# Lecture Notes: Mutating a Nanobody Against an Anti-Sigma Factor Antagonist

The target is an anti-sigma factor antagonist from Actinoplanes, and the binder is a nanobody.

Target sequence: MTVIVTPPADLDTEVAELIRPALMEAAAEGLDVVVDLREVHIIDSAGLGLLVRAHQEAKQHGGRFALAAPSRFVLTVLHTMKLDGMFALYPDREAALFSVNCSG

Starting binder sequence: EVQLVESGGGLVQPGGSLRLSCAASGYTSGLLFMGWYRQAPGKGREFVAAITDSGITSYADSVKGRFTISRDNSKNTVYLQMNSLRAEDTAVYYCAATADDPDGRRYWGQGTQVTVSS

Predicted structure:
Amino acid sequence: MTVIVTPPADLDTEVAELIRPALMEAAAEGLDVVVDLREVHIIDSAGLGLLVRAHQEAKQHGGRFALAAPSRFVLTVLHTMKLDGMFALYPDREAALFSVNCSG
Amino acid sequence: EVQLVESGGGLVQPGGSLRLSCAASGYTSGLLFMGWYRQAPGKGREFVAAITDSGITSYADSVKGRFTISRDNSKNTVYLQMNSLRAEDTAVYYCAATADDPDGRRYWGQGTQVTVSS
Repeated sequence: MTVIVTPPADLDTEVAELIRPALMEAAAEGLDVVVDLREVHIIDSAGLGLLVRAHQEAKQHGGRFALAAPSRFVLTVLHTMKLDGMFALYPDREAALFSVNCSG
Repeated sequence: EVQLVESGGGLVQPGGSLRLSCAASGYTSGLLFMGWYRQAPGKGREFVAAITDSGITSYADSVKGRFTISRDNSKNTVYLQMNSLRAEDTAVYYCAATADDPDGRRYWGQGTQVTVSS
């Protein structure tokens, strides 16, 4: 089962806390998680920290974790922080779902 | 405007290999992702592989370990090396690119046929 989490705006402290319960619950249950970044242009340290924690939590419980539709800014942040190899990155949620949901 | 032209498709036996190429022309300095989708007759379009301009790759599980995507930014060209081909890989393969703009504009090639048959 795959859970799609779609932050409604730039992933700052407030948006991160808004999505944290759903995101961390799915990761802790070992579900496959797609974070659809289509509405996110900018991410700050709180948002990035949440994504790193959720990724680690999902991995610990056997779930997959993917980011869909990252902006140029988000990709630059990941590269600058040397995290660009950590996340599975897809151009959109459709692509991510084919890679997370193959088990059918 | 961006135009994508695929090449390298063809007929191959199971277990064989093909290499697809897709050259982008036009305004290409802002392409974040380049990649490949495929569509078999009577089926929906399926993601195959994508690569960012910094070289981060992603693959559908069905092709992982058999296909390798690569990208030459100096030529604005993306490649798909397809090894250990199977009959279920038979499809029209489409090149796709995602622009770096607020609208996230997606561009598609016309497709190249790959047929895996004895």

Every structure and every binding outcome in these notes was computed by a model; none was measured.

## 1. F33M + R106H

Two mutations were made to the starting design: F33M in CDR1 and R106H in CDR3. It would seem that F33M + R106H leaves predicted affinity for the target far lower. In the starting design, the binder's Phe33 lay against the target's Pro70, Leu89, Tyr90 and Pro91, and its Arg106 formed a salt bridge with the target's Asp92. For the mutant, the model could not settle on a reliable binding arrangement, so there are no new contacts to interpret. The two mutations came together, and the loss cannot be assigned to either. The starting design remained the best so far.

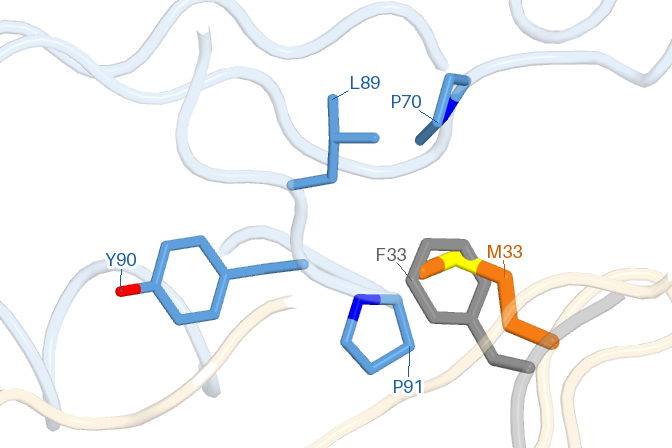
Close-up of F33M, with the old side chain in gray, the new one in orange and the target's Pro70, Leu89, Tyr90 and Pro91 in blue. Throughout, dashed lines are the polar contacts of just the one model drawn; only those that persist from model to model count as bonds in the text.

## 2. L31E

This mutant carried a single mutation in CDR1, L31E, on the starting design. Carrying L31E, the binder is predicted to be essentially unchanged in binding relative to the best design so far. Leu31 sat at the margin of the interface, with only a glancing contact to the target's Arg72, and Glu31 did no more. Glutamate could in principle pair with an arginine, since their charges are opposite, but no salt bridge appeared in the model. A side chain that makes so little contact probably has little influence either way. The mutation was not carried forward.

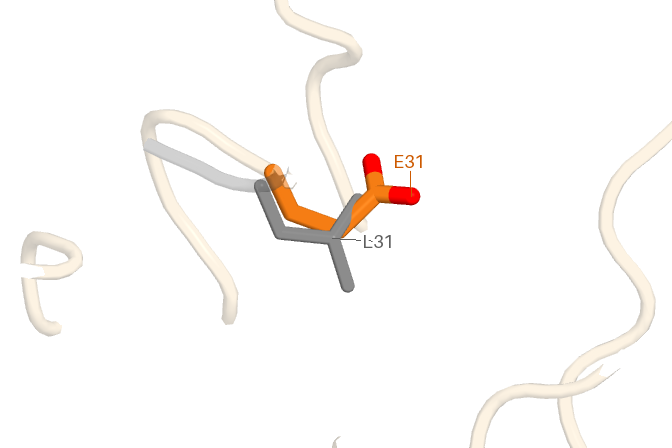
Close-up of L31E, where no target residue is close enough to be drawn.

## 3. L32Y + G104R

This mutant combined L32Y in CDR1 with G104R in CDR3, again on the starting design. Due to L32Y + G104R, the predicted interaction is plainly reinforced. Leu32 had packed against the target's Ser71, Arg72 and Leu75. Tyr32 kept those neighbors and added a hydrogen bond to the backbone of the target's Pro70. The change at 104 was larger: Gly104 had made no lasting contact, whereas Arg104 hydrogen-bonded to the backbone of the target's Leu37, Arg38, Val40 and Ala69 and packed on Arg38 and Ser71. A long, polar side chain probably suits this stretch of exposed backbone. Still, the mutations were made together, so their shares of the gain are unknown. Both were carried forward, and this mutant became the best design so far.

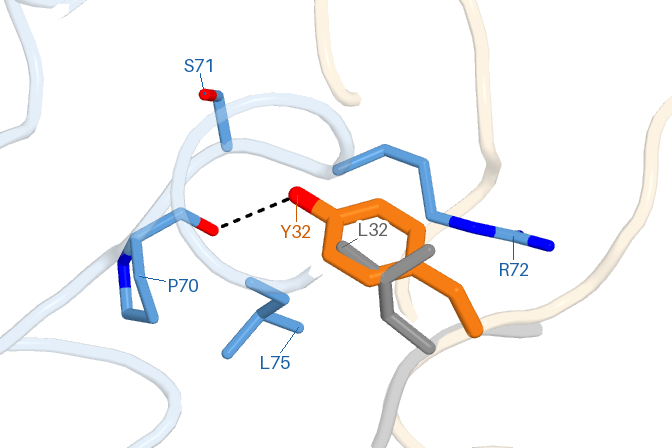
Close-up of L32Y with the target's Pro70, Ser71, Arg72 and Leu75.

## 4. R106M

Here one CDR3 residue was changed, R106M, on the design that now held Tyr32 and Arg104. Assessed with R106M, the binder is predicted to underperform the best design so far. Arg106 had formed a salt bridge with the target's Asp92. Met106 still packed against that aspartate, but methionine carries no charge. The likely reason for the loss is that contact alone does not replace the attraction between opposite charges. Because this was the only mutation, the result does bear on position 106 itself. Arg106 was kept.

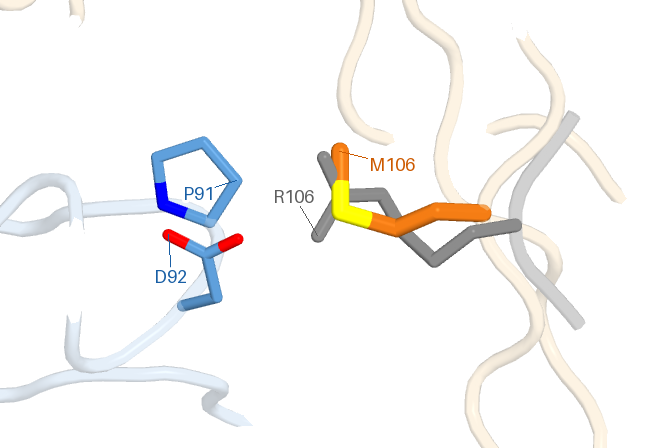
Close-up of R106M with the target's Pro91 and Asp92.

## 5. D53S + S58N

Two CDR2 mutations were combined in this mutant, D53S and S58N. The binder with D53S + S58N should, by prediction, bind the target less avidly than the best design so far. Asp53 had formed a salt bridge with the target's Arg72; Ser53 only grazed it. Asn58, by contrast, reproduced what Ser58 had done, hydrogen-bonding to the backbone of the target's Leu89 and packing on Tyr90. The binder's Ser54 also gained a contact with the target's His79. The lost charge pair is a reasonable suspect, but the mutant does not separate the two mutations. Neither was carried forward.

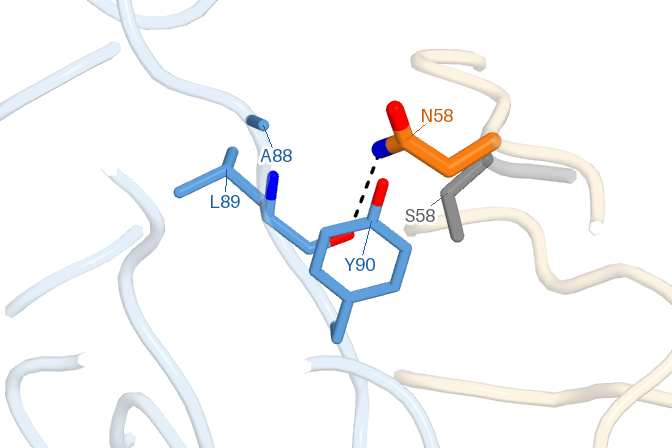
Close-up of S58N with the target's Ala88, Leu89 and Tyr90.

## 6. P102T

This mutant changed one CDR3 residue, P102T. It would seem that P102T leaves predicted affinity for the target lower. The contacts do not explain why: neither Pro102 nor Thr102 made a lasting contact with the target in this comparison, and no other contact was seen to change. The lesson is a cautious one. A residue can matter to the prediction without an obvious partner across the interface. Pro102 stayed in place.

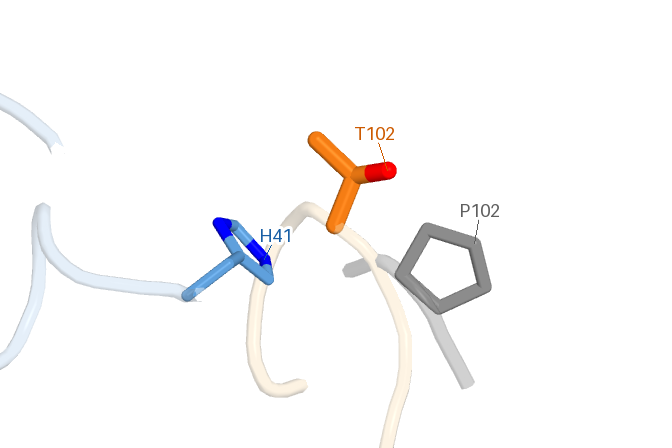
Close-up of P102T with the target's His41.

## 7. I56F

In CDR2, I56F replaced an aliphatic side chain with an aromatic one. Carrying I56F, the binder is predicted to be about unchanged in binding relative to the best design so far. Ile56 had packed on the target's Asp84. Phe56 kept that contact and added one with the target's Leu89. The larger ring was evidently tolerated in the model, but the extra nonpolar contact brought no clear predicted benefit. Ile56 therefore remained in the best design so far.

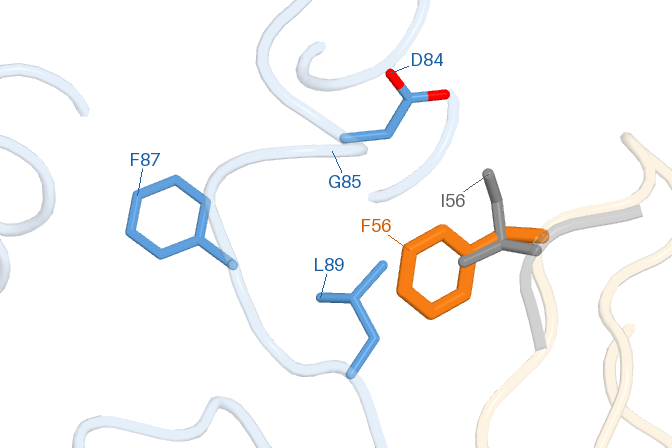
Close-up of I56F with the target's Asp84, Gly85, Phe87 and Leu89.

## 8. R106D

Position 106 in CDR3 was changed again, this time by R106D, which reverses the charge. Due to R106D, the predicted interaction is undermined. The salt bridge between Arg106 and the target's Asp92 disappeared, and Asp106 made no lasting contact. Like charges repel, so an aspartate is probably a poor choice near Asp92. There were changes elsewhere too: the binder's Asp61 gained packing on the target's Ser99, while Ile56 lost its contact with Asp84 and Arg104 lost its hydrogen bond to the backbone of Arg38. The mutation was not kept.

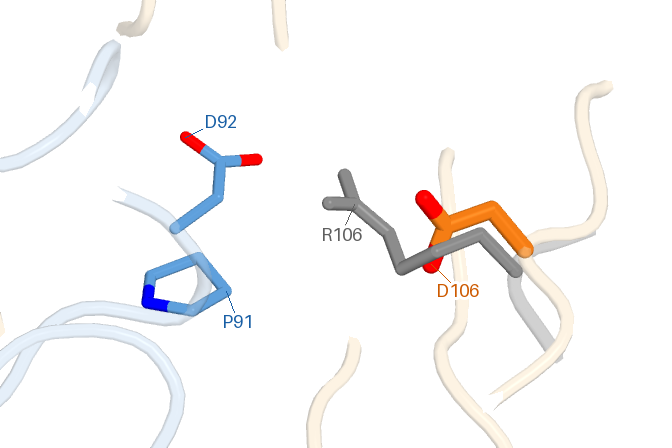
Close-up of R106D with the target's Pro91 and Asp92.

## 9. F33E + R104K

This mutant paired F33E in CDR1 with R104K in CDR3. Assessed with F33E + R104K, the binder is predicted to underperform the best design so far by a wide margin. Phe33 had packed on the target's Pro70, Tyr90 and Pro91, and Glu33 kept only Pro91. Lys104 preserved much of the arginine's role, including hydrogen bonds to the backbone of Leu37, Val40 and Ala69, but lost its contacts with the target's Arg38. Arg106 gained a hydrogen bond to the backbone of Pro91, while Ile56 lost Asp84 and Ser58 lost its hydrogen bond to the backbone of Leu89. A charged side chain probably fits poorly in the nonpolar surroundings of position 33, though the mutant cannot isolate that effect. Phe33 and Arg104 were retained.

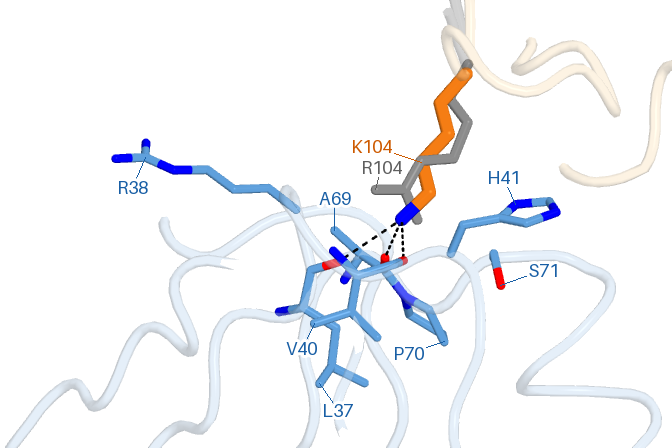
Close-up of R104K with the target's Leu37, Arg38, Val40, His41, Ala69, Pro70 and Ser71.

## 10. R104G + R106E

Both mutations here fell in CDR3: R104G, which restored the original glycine, and R106E. The binder with R104G + R106E should, by prediction, bind the target far less avidly than the best design so far. Gly104 lost all of the arginine's contacts with the target's Leu37, Arg38, Val40, Ala69 and Ser71. At 106, the salt bridge gave way to a glutamate close to the target's Asp92, placing two negative charges near each other. Both changes plausibly hurt, but their separate contributions are unknown. Neither went forward.

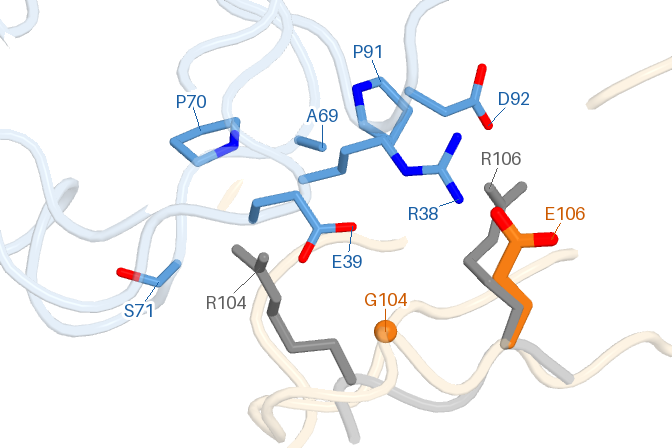
Close-up of R104G and R106E with the target's Arg38, Glu39, Ala69, Pro70, Ser71, Pro91 and Asp92.

## 11. I56Y

This mutant returned to position 56 in CDR2 with I56Y. It would seem that I56Y leaves predicted affinity for the target higher. Ile56 had packed only on the target's Asp84. Tyr56 packed on both Asp84 and Leu89, and it hydrogen-bonded to the backbone of Phe87 and Leu89. Compare this with I56F, which gave similar packing but no clear predicted change. The two side chains differ by a hydroxyl group, so the polar end of tyrosine is the likely source of the benefit. I56Y was carried forward, joining Tyr32 and Arg104 in the new best design so far.

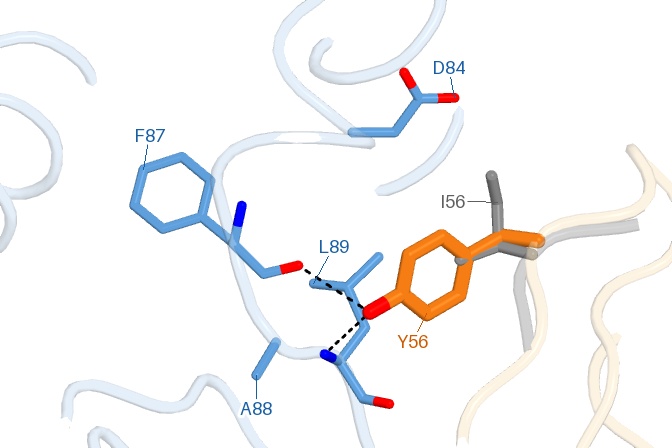
Close-up of I56Y with the target's Asp84, Phe87, Ala88 and Leu89.

## 12. A50M + D53S

Two CDR2 mutations were tested together on the updated design: A50M and D53S. Carrying A50M + D53S, the binder is predicted to be severely impaired in binding relative to the best design so far. Ala50 had packed on the target's Pro91; the larger Met50 reached Leu89 and Tyr90 as well. Meanwhile, Ser53 lost both the packing and the salt bridge that Asp53 had made with Arg72, and the binder's Phe33 lost contact with Tyr90. The added methionine contacts did not offset the overall loss. Losing the charge pair probably contributed, but A50M may also have done harm. Ala50 and Asp53 stayed.

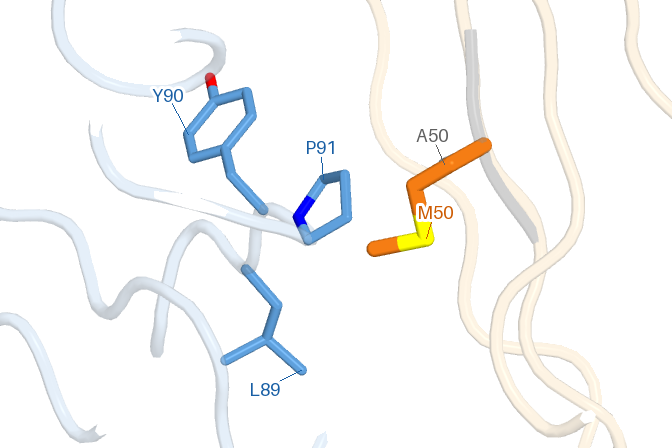
Close-up of A50M with the target's Leu89, Tyr90 and Pro91.

## 13. S58Y

In this mutant a small CDR2 side chain was replaced by a large one, S58Y. Due to S58Y, the predicted interaction is severely undermined. Ser58 had hydrogen-bonded to the backbone of the target's Leu89 and packed on Tyr90. Tyr58 packed on Leu89 but lost both of those interactions. Its neighbors changed as well: Tyr56 gained His79 but lost Asp84 and its hydrogen bond to the backbone of Phe87, and Phe33 lost Tyr90. The added bulk probably disturbs a closely packed region. Ser58 was kept.

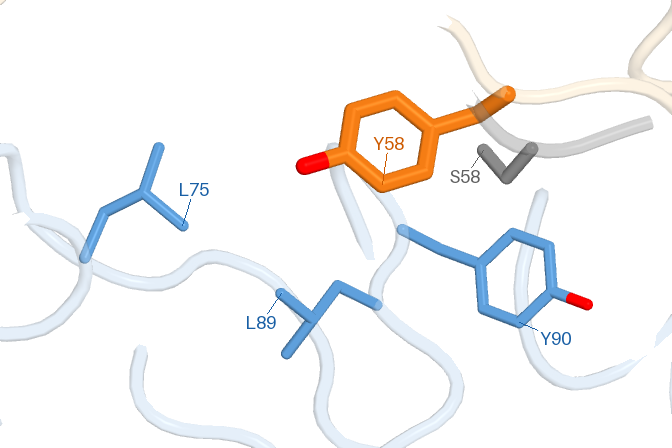
Close-up of S58Y with the target's Leu75, Leu89 and Tyr90.

## 14. F33L + R106H

This mutant joined F33L in CDR1 to R106H in CDR3. Assessed with F33L + R106H, the binder is predicted to underperform the best design so far by a wide margin. The modelled binder shifted on the target. Leu33 lost Phe33's contacts with Pro70, Tyr90 and Pro91 and packed on Leu75 instead. His106 packed on Pro91 and Asp92 and hydrogen-bonded to Asp92, but the arginine's salt bridge was gone. The binder's Tyr37 exchanged its hydrogen bond to Asp92 for contacts with Leu89, Tyr90 and Pro91, while Glu46 lost Phe98 and Phe47 lost Pro91. With so much moving at once, neither mutation can be singled out. Neither was adopted.

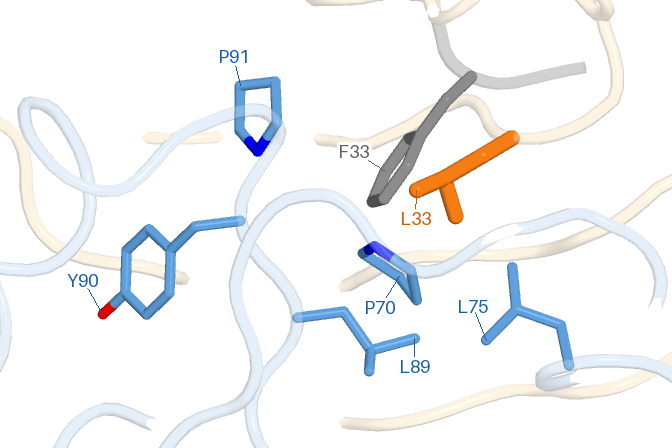
Close-up of F33L with the target's Pro70, Leu75, Leu89, Tyr90 and Pro91.

## 15. R104Y

Here the CDR3 arginine was replaced on its own, by R104Y. The binder with R104Y should, by prediction, bind the target far less avidly than the best design so far. Tyr104 kept packing on the target's Ser71 and gained a hydrogen bond to His41, but the arginine's hydrogen bonds to the backbone of Leu37, Arg38, Val40 and Ala69 were lost. Elsewhere, Tyr59 gained a backbone hydrogen bond to Ser99, and Ala60 lost Phe98. The tyrosine is polar but uncharged, and it probably cannot stand in for arginine's broad set of polar contacts. Arg104 remained.

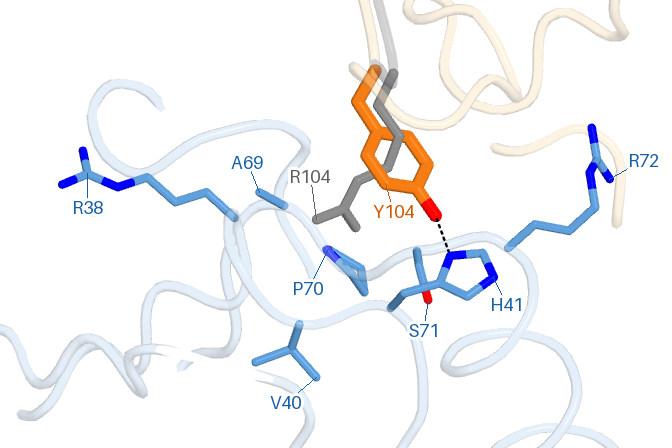
Close-up of R104Y with the target's Arg38, Val40, His41, Ala69, Pro70, Ser71 and Arg72.

## 16. F33W + R106F

This mutant put a larger aromatic residue in CDR1 and an uncharged one in CDR3: F33W + R106F. It would seem that F33W + R106F leaves predicted affinity for the target far lower. Trp33 kept Phe33's contacts with Pro70, Tyr90 and Pro91 and added Leu89. Phe106 packed on Asp92 but could not form the arginine's salt bridge, a likely part of the problem. Tyr32 and Asp100 gained contacts around the target's Ser71 and Arg72, while Tyr56 lost Asp84 and Arg104 lost its contacts with Arg38. The pair alone does not show how much each mutation cost. Both were set aside.

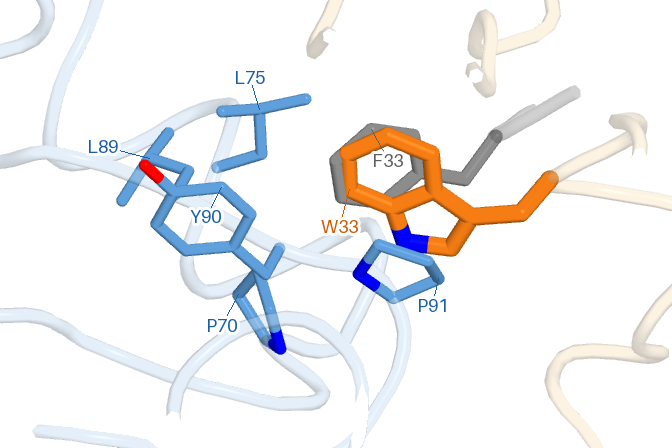
Close-up of F33W, from the mutant that also carried R106F, with the target's Pro70, Leu75, Leu89, Tyr90 and Pro91.

## 17. F33W

This mutant carried the CDR1 mutation F33W alone, with Arg106 intact. Carrying F33W, the binder is predicted to be impaired in binding relative to the best design so far. Trp33 again kept the phenylalanine's contacts and added Leu89, while Tyr56 lost its packing on Asp84. More contact at one position did not mean better predicted binding overall. Tryptophan's extra size may be awkward here, even though its aromatic, largely nonpolar character resembles phenylalanine's. Phe33 was kept.

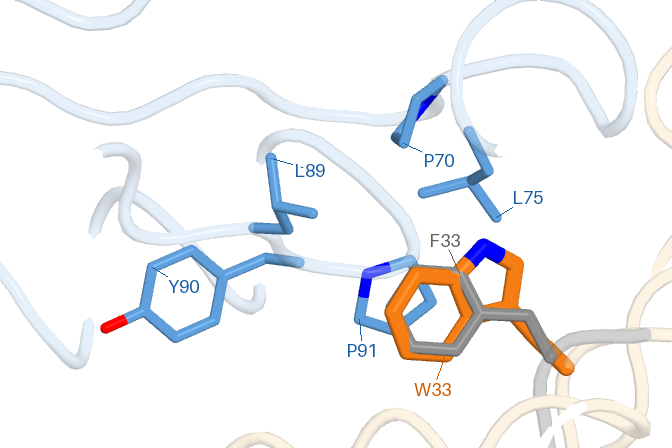
Close-up of F33W as a single mutation, with the target's Pro70, Leu75, Leu89, Tyr90 and Pro91.

## 18. P102I

Position 102 in CDR3 was revisited with P102I. Due to P102I, the predicted interaction is undermined. In the best design so far, the backbone of Pro102 hydrogen-bonded to the target's His41; Ile102 made no lasting contact. That lost bond may matter here, but it cannot account for P102T, where no such bond was present beforehand. Neither threonine nor isoleucine has proline's rigid ring, so loop shape is a possible common factor, though the contacts do not establish it. Pro102 was retained.

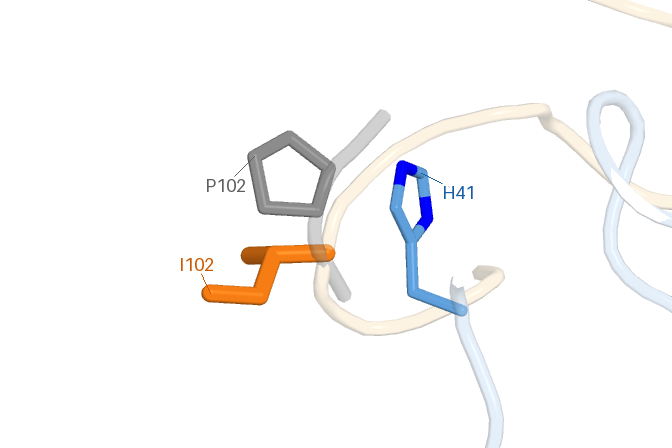
Close-up of P102I with the target's His41.

## The Overall Best Design

The overall best was the mutant carrying L32Y + G104R + I56Y. Its predicted binding was far better than that of the starting design.

Final binder sequence: EVQLVESGGGLVQPGGSLRLSCAASGYTSGLYFMGWYRQAPGKGREFVAAITDSGYTSYADSVKGRFTISRDNSKNTVYLQMNSLRAEDTAVYYCAATADDPDRRRYWGQGTQVTVSS

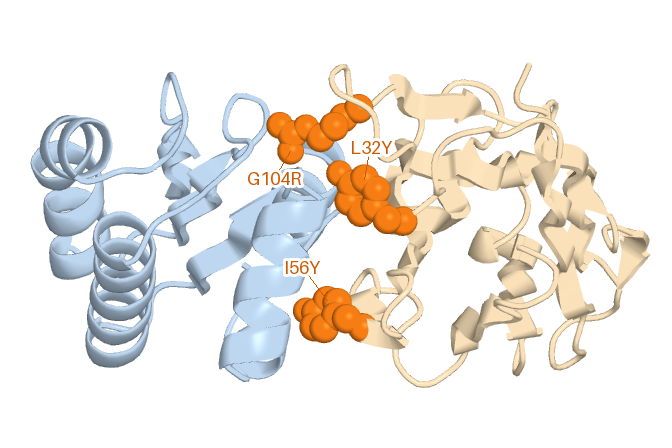
The whole final complex, with the target in pale blue, the binder in pale orange and the side chains that differ from the start as orange spheres.

## What This Target Wants from a Binder

The predictions favor a positive charge at position 106, facing the target's Asp92. Methionine and aspartate each lowered predicted binding on their own. Histidine, glutamate and phenylalanine appeared only in combinations that also fared badly.

At 104, they favor arginine, which reaches the backbone around the target's Leu37 to Val40 and Ala69. Tyrosine alone was much worse. Lysine and a return to glycine were tested only alongside other mutations, so their own costs remain uncertain.

Position 33 favors phenylalanine against the target's Pro70, Tyr90 and Pro91. Tryptophan alone was worse, so extra size is best avoided; methionine, leucine and glutamate fared badly only in company.

In CDR2, position 56 favors tyrosine, which combines packing with hydrogen bonds to the target's backbone. Phenylalanine alone matched isoleucine. Position 58 favors a small, polar serine, and a bulky tyrosine should be avoided; asparagine remains unresolved. Keeping Asp53 opposite the target's Arg72 and a small Ala50 beside Pro91 is sensible, but neither position was tested alone.

Tyr32 belongs to a favorable pair, so its separate value is unknown. Pro102 is worth keeping, though the reason is unclear, while position 31 appears to tolerate glutamate. The broader lesson is to match charge, size and polarity to each site, and not to assume that more contact means stronger predicted binding.